The target was the anti-sigma factor antagonist from Streptomyces.

Target sequence: MDRGTVGSASRGRLHVEIRHHGASAVVTVSGELDHHTADLLRESLEGCVDDGYARLVVDCSPLEFMDSTGLNVLLGARLKAEAAGGGVHLAGMQPVVARVFEITGAEAVFTVHDSVDAALAG

Starting minibinder: MKLSKEEVEKLKAYLNEKNPDLEILFEKLEDEDDKEAVELFYDILEDYGDPPDSIRELVIKKIKKAKQ

Predicted complex (target, then binder):
């Protein structure tokens, strides 16, 4: 049964997959998010908001690496989503990625969930 | 060497204008002496936009003070 996967794209070691769930866009991010790959995610998240899906759920469960450029993409997406009346919810972060948020204090800025299902319920 | 009150206010105003989340992150770093944390913030600032030299100098000043 078609579950609403709207698109997918890859750049280098990053893969992004988008599906819709009600007014939310669920964006699954796989692989490595860094300065070589970050524009793919930036364009994907901005596109979701432009398409009317201002509530973004970013599924980080298959995300294996993220640097400061990746965090900047998420911060910019949050600014855009909040301006459109929505927000950014993060789900399923692996410990290595969570450490970047911990070091920078960025977990104070985002709504973080253990799972995509939890993010969609909240 | 700590940033002066005027320097802090200038930096915060710049950050809030770019993205209020950046000001929130900086506020968590004001009393932070961990060099890694401050350097990551500088990387965020550089990637977010090309900050003016006066702002760049303020953050570099903070980095030099961290974990001395």
């Amino acid at each position: 049964m078609d579950r609403g996967t709207v698109g997918s794209a890859s750049r280098g070691r990053l893969h992004v997959e988008i599906r819709h769930h009600g007014a939310s866009a669920v964006v699954t991010v796989s692989g490595e998010l860094d300065h070589h790959t970050a524009d793919l995610l930036r364009e994907s998240l901005e596109g979701c908001v432009d398409d009317g899906y201002a509530r973004l759920v970013v599924d980080c469960s298959p995300l294996e690496f993220m640097d400061s450029t990746g965090l900047n993409v998420l911060l910019g997406a949050r600014l855009k989503a909040e301006a459109a009346g929505g927000g950014v919810h993060l789900a399923g972060m692996q410990p290595v990625v969570a450490r970047v948020f911990e070091i920078t204090g960025a977990e104070a800025v985002f709504t973080v969930h253990d799972s995509v299902d939890a993010a969609l319920a909240g | 060497m700590k940033l002066s009150k005027e320097e802090v206010e200038k930096l915060k105003a710049y950050l809030n204008e770019k993205n209020p989340d950046l000001e929130i992150l900086f506020e968590k770093l004001e009393d932070e002496d961990d060099k890694e944390a401050v350097e990551l913030f500088y990387d965020i600032l550089e990637d977010y936009g090309d900050p003016p030299d006066s702002i760049r100098e303020l953050v570099i000043k903070k980095i030099k003070k961290a974990k001395q």

Every structure and binding effect described here was computed, and none was checked by experiment.

Trial 1 made K18Y/E36L/L40D in the binder, and computed binding fell sharply. Originally, L40 rested against the target's S68, I103 and T104, E36 also met I103, and K18 grazed target L79. The variant could not be placed reliably, so its contacts were unknown. Putting a charge where leucine had covered a largely nonpolar patch was a plausible cause.

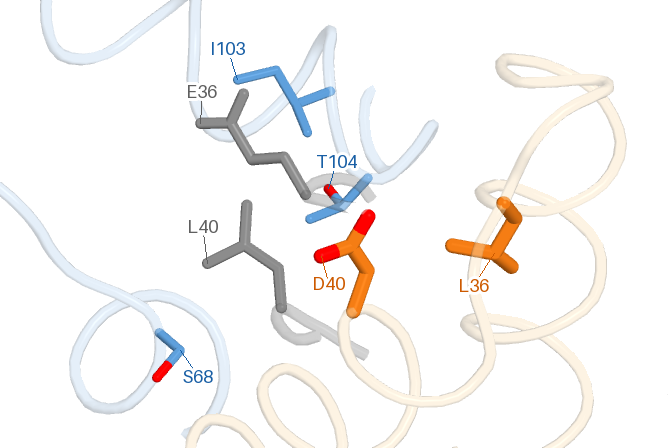
L40D and E36L overlaid on the earlier pose, with old side chains gray, new ones orange, and target S68, I103 and T104 blue. Each close-up shows one of several predicted models, with close polar atoms joined by dashes; the discussion ignores those that don't recur across predictions.

Trial 2, N19Y/I24M/I44V, was predicted to be very damaging. N19 had hydrogen-bonded to the backbone of target L75, I24 had touched target V109, and I44 had lain against target S68 and N72. No dependable complex emerged. Tyrosine may have been too large for the loop's hydrogen bond, or valine too short to replace isoleucine.

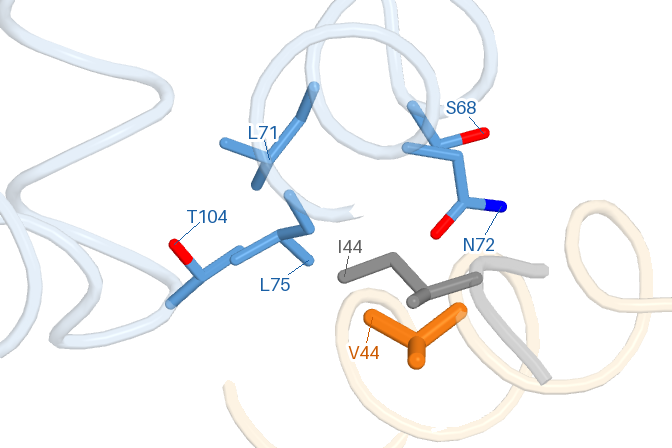
I44V on the earlier pose, beside target S68, L71, N72 and L75.

In trial 3, N19W/A37M/D47N was far inferior by the score. The mutations replaced the hydrogen-bonding N19, enlarged an alanine that skimmed target I103, and neutralized an aspartate that hydrogen-bonded to target T69. Crowding was one possible explanation, but there was no trustworthy pose to check. The starting design remained the incumbent.

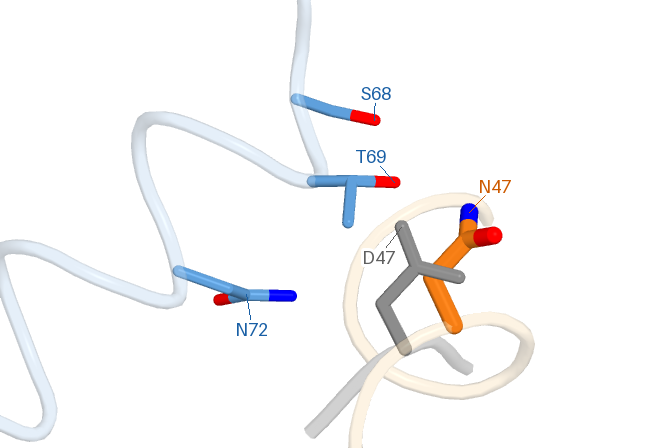
D47N on the earlier pose, near target S68, T69 and N72.

Trial 4 put A37G/D47Q/Y48Q into the binder's third helix, and computed binding rose sharply. Q47 traded the aspartate's hydrogen bond to target T69 for bonds to S68 and N72, while lying against T69 and N72. Q48 hydrogen-bonded to target N72, which tyrosine had only leaned on. Binder I44 lost its backbone bond to N72 but reached target L75, and G37 made only marginal contact. Glutamine's long reach and its ability to both donate and accept hydrogen bonds probably suited this polar patch, although no mutation was tested alone. This became the incumbent.

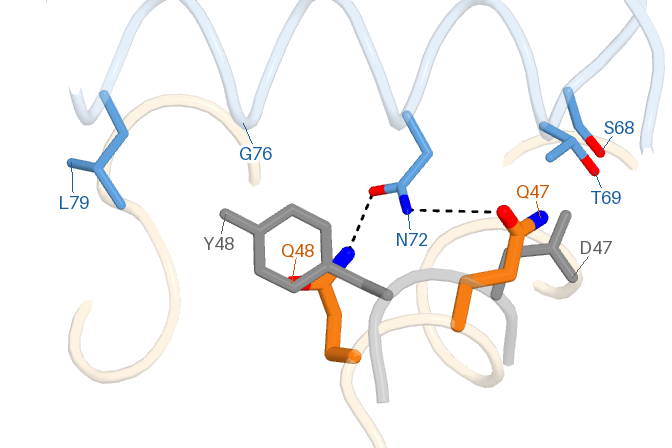
D47Q and Y48Q with target S68, T69 and N72.

For trial 5, K28I/I44K/Q47W, the predicted effect was strongly negative. In the incumbent, K28 touched target G105, I44 nestled among target S68, L71, N72 and L75, and Q47 bonded to S68 and N72. The variant's placement was uncertain. Lysine would have brought charge next to the leucines, and tryptophan was unlikely to reproduce glutamine's bonds.

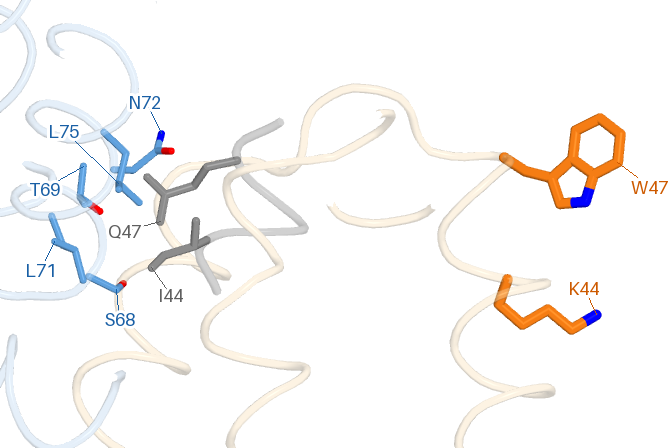
Q47W and I44K on the earlier pose, with target S68, T69, L71, N72 and L75.

Trial 6, L25M/K28N/E32I in the second helix, was predicted to be advantageous. Where L25 had touched only target A106, M25 spread across L75, T104, G105, A106 and V109. I32 reached target I103, whereas E32 had lacked a steady partner, and N28 drew back from target G105. Elsewhere, binder L29 and D34 picked up target T104 and I103 respectively, while N19 and D21 lost their contacts with target L75. Broader nonpolar coverage seemed to outweigh the losses, and all three mutations were kept.

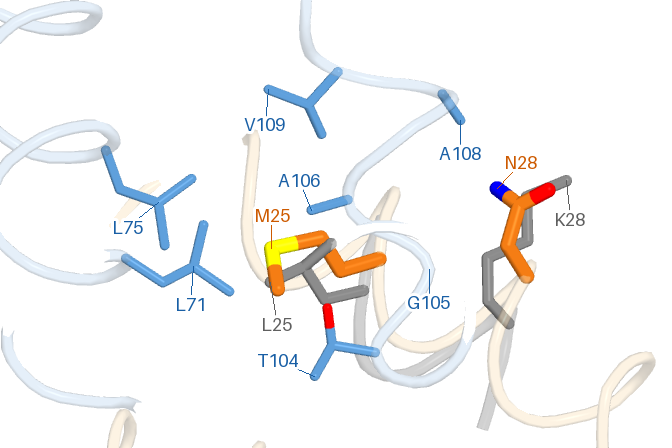
L25M and K28N facing target L75, T104, G105, A106 and V109.

With E36Y/D43T/Q47Y in trial 7, computed binding went far down. By now E36 formed a salt bridge with target R99, D43 brushed target S68, and Q47 hydrogen-bonded to that serine. Modeling did not settle on a pose. A rigid ring at position 47 may have fitted the polar patch poorly.

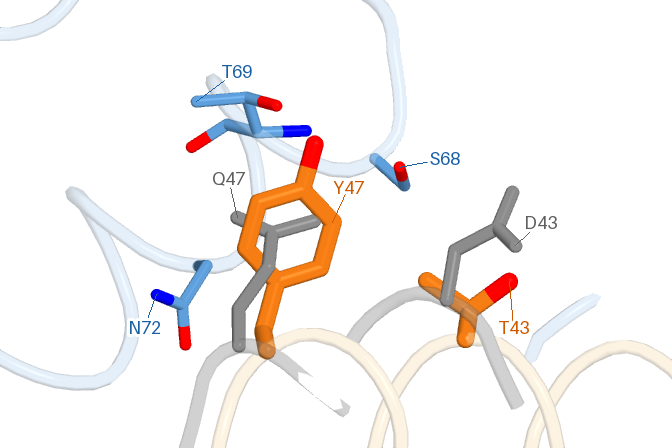
Q47Y and D43T on the earlier pose, next to target S68, T69 and N72.

Trial 8 tested D21M alone, and it was inferior by the score. Methionine kept contact with target R78 and V109 and added L75 and L79, but gave up the salt bridge to R78. Meanwhile, binder N19 came off target L79, and I44 came off target N72 and L75. The larger side chain apparently gained its contacts at the expense of others.

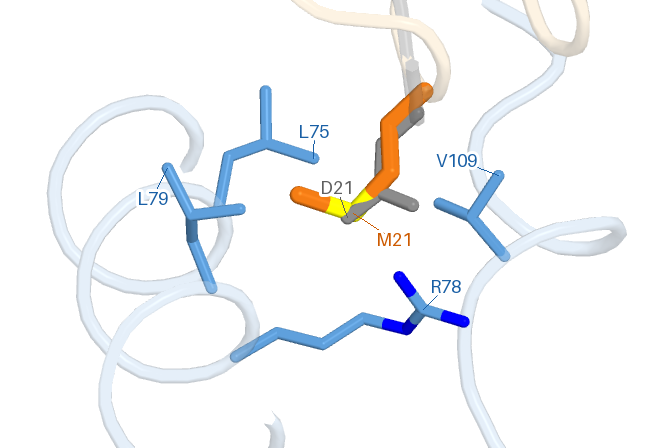
D21M among target L75, R78, L79 and V109.

Trial 9, N19D/D21P/I24L, had a large negative predicted effect. The salt bridge to target R78 moved from binder position 21 to D19, and L24 held target A108 but lost V109. N28 gained a bond to the backbone of target G105, while I44 lost target S68. These modest shifts did not readily explain so large a drop, though proline may have altered the second helix.

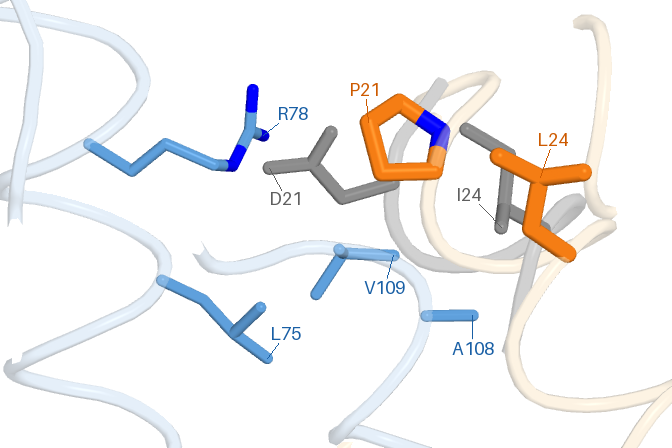
D21P and I24L with target L75, R78, A108 and V109.

D21N/E36P/I44R, in trial 10, was predicted to be severely damaging. It removed the acids paired with target R78 and R99, placed proline in the third helix, and put arginine where isoleucine had met target L71 and L75. With no credible complex to inspect, any of these could have contributed.

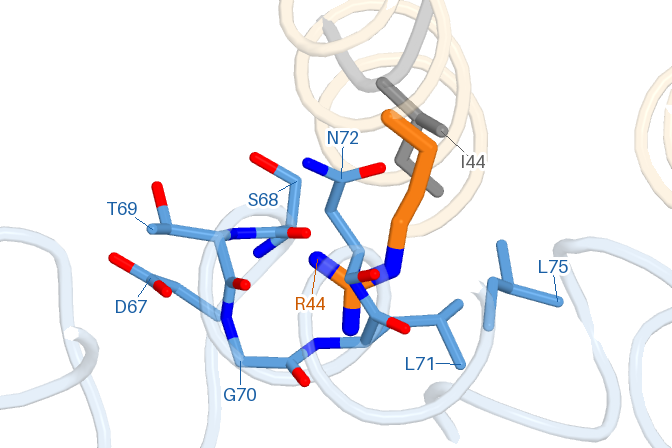
I44R on the earlier pose, with target S68, L71, N72 and L75.

Trial 11 introduced D21A/E36D/I44S, and computed binding went down. A21 still touched target R78 and V109, without the salt bridge. The shorter D36 lost target R99 and scarcely reached I103. S44 made a backbone hydrogen bond to target N72 but surrendered all of isoleucine's packing, which looked like the likeliest cost.

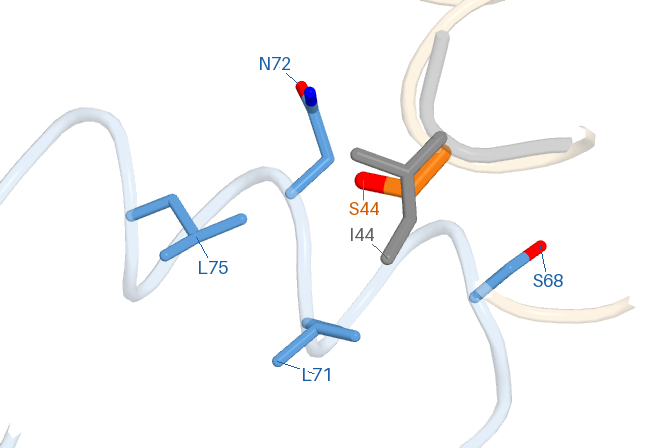
I44S opposite target S68, L71, N72 and L75.

In trial 12, E36R was predicted to be tolerated, with essentially no change, and the incumbent stayed. Arginine lost the salt bridge to target R99 but still lay against I103. Since even charge reversal made little difference, the packing of a long side chain may have mattered more here than the ion pair.

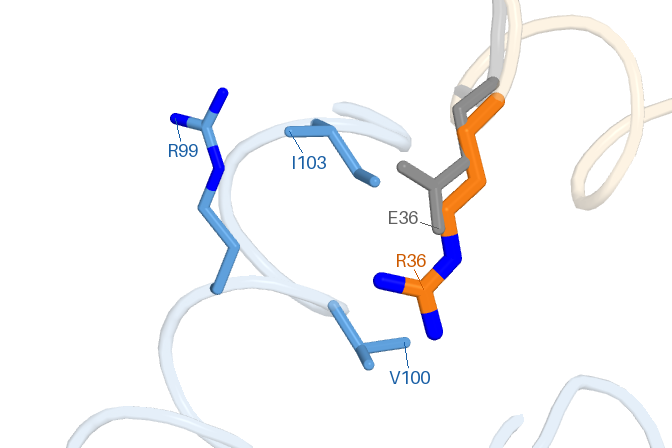
E36R near target R99, V100 and I103.

Trial 13, N28I/D34F/Q47N, came out much inferior by the score. N28 had been at the fringe of the interface, the loop residue D34 had rested on target I103, and Q47 had bonded to target S68. The new contacts could not be established. Asparagine kept the amide but was a carbon shorter, so lost reach was a possibility, as was crowding by F34.

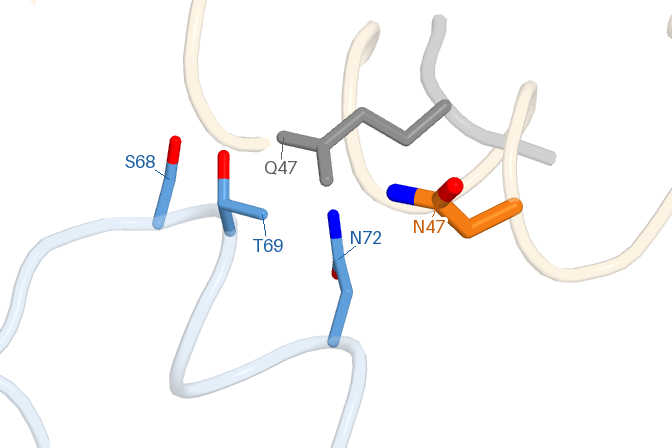
Q47N with target S68, T69 and N72.

Trial 14 combined D21A/D31K/L40I, and the predicted effect was positive. I40 sat against target S68 and T104, where leucine had met I103 and T104. A21 stayed on target R78 and V109 without a salt bridge, and position 31 had no lasting contact before or after. Binder N19 regained its bond to the backbone of target L75, while M25 lost target V109. Isoleucine's branching may have fitted better, but the credit could not be divided. All three were carried forward, including D21A, which had been part of a losing set in trial 11.

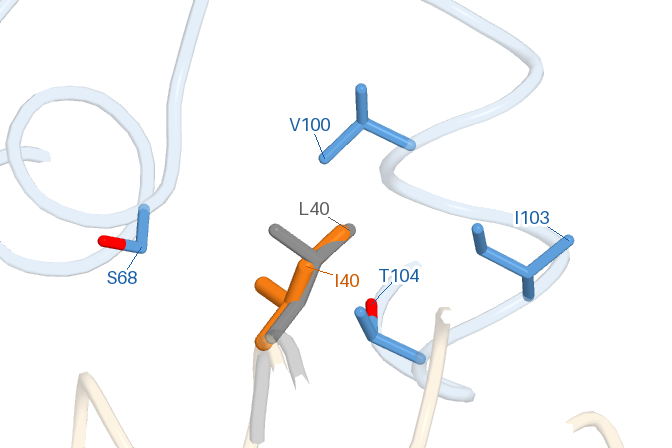
L40I beside target S68, V100, I103 and T104.

Computed binding dropped steeply in trial 15, with E36Y/G37L/Q47T. E36 had engaged target R99 and I103, G37 had sat just off I103 and T104, and Q47 had bonded to target S68 and N72. No convincing binding mode was found. Leucine may have needed more room than glycine left, and threonine was probably too short for glutamine's bonds.

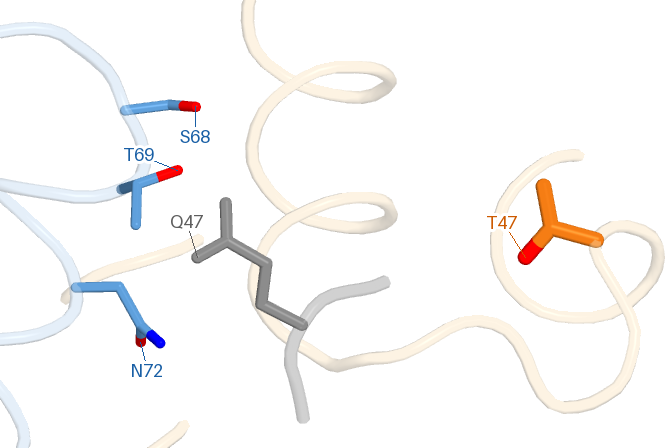
Q47T on the earlier pose, facing target S68, T69 and N72.

Trial 16, V38F, was superior by the score and became the incumbent. Neither valine nor phenylalanine at this third-helix position touched the target steadily, so the contacts did not explain the gain. The larger ring might have improved the binder's internal packing.

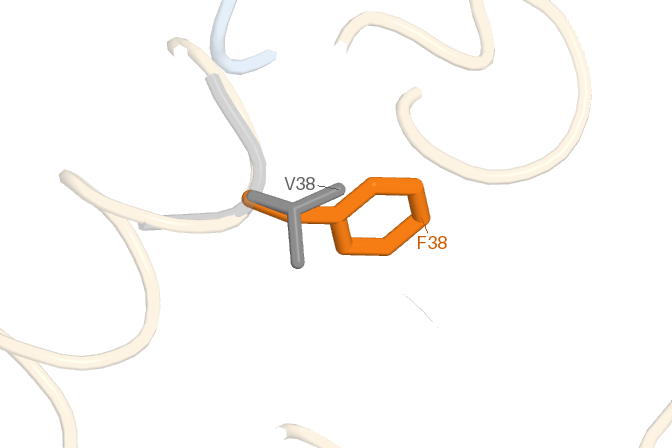
V38F, with no target residue close enough to be drawn.

The best design carried D21A/L25M/K28N/D31K/E32I/A37G/V38F/L40I/D47Q/Y48Q. Its interface was modeled with confidence, and its predicted binding was far better than that of the starting design.

Final sequence: MKLSKEEVEKLKAYLNEKNPALEIMFENLEKIDDKEGFEIFYDILEQQGDPPDSIRELVIKKIKKAKQ

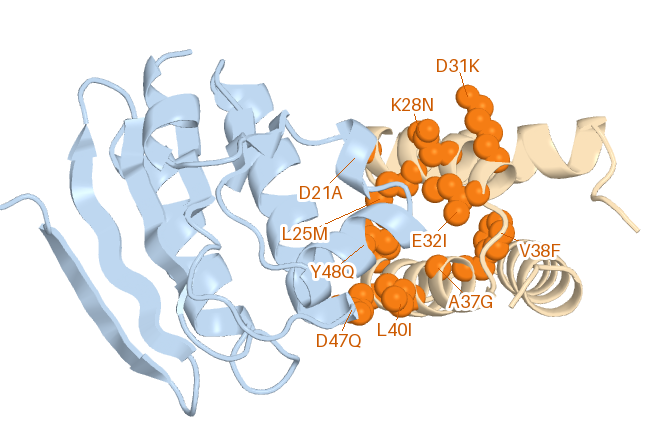
The final complex, with the target pale blue, the binder pale orange, and side chains that differ from the start as orange spheres.

Overall, the predictions favored nonpolar packing next to a patch of hydrogen bonds. In the binder's second helix, M25, L29 and I32 covered the target's I103 to A106 stretch, with I24 on target V109. In the third, I40 met target S68 and T104, and I44 reached target L71 and L75. The polar contacts came from glutamines at 47 and 48, directed at the target's S68/N72 patch, and from N19 on the backbone of target L75. Salt bridges appeared dispensable, since position 21 accepted a small alanine and position 36 a long side chain of either charge. Away from the interface, phenylalanine was preferred to valine at 38.

The predictions argued against methionine at 21, aspartate at 40, charged or smaller residues at 44, and shorter or aromatic replacements for Q47. Bulky residues at 19 or 37 and prolines in the helices also appeared only in losing variants. Apart from D21M, these warnings came from combined mutations, so they are best treated as patterns to test one at a time.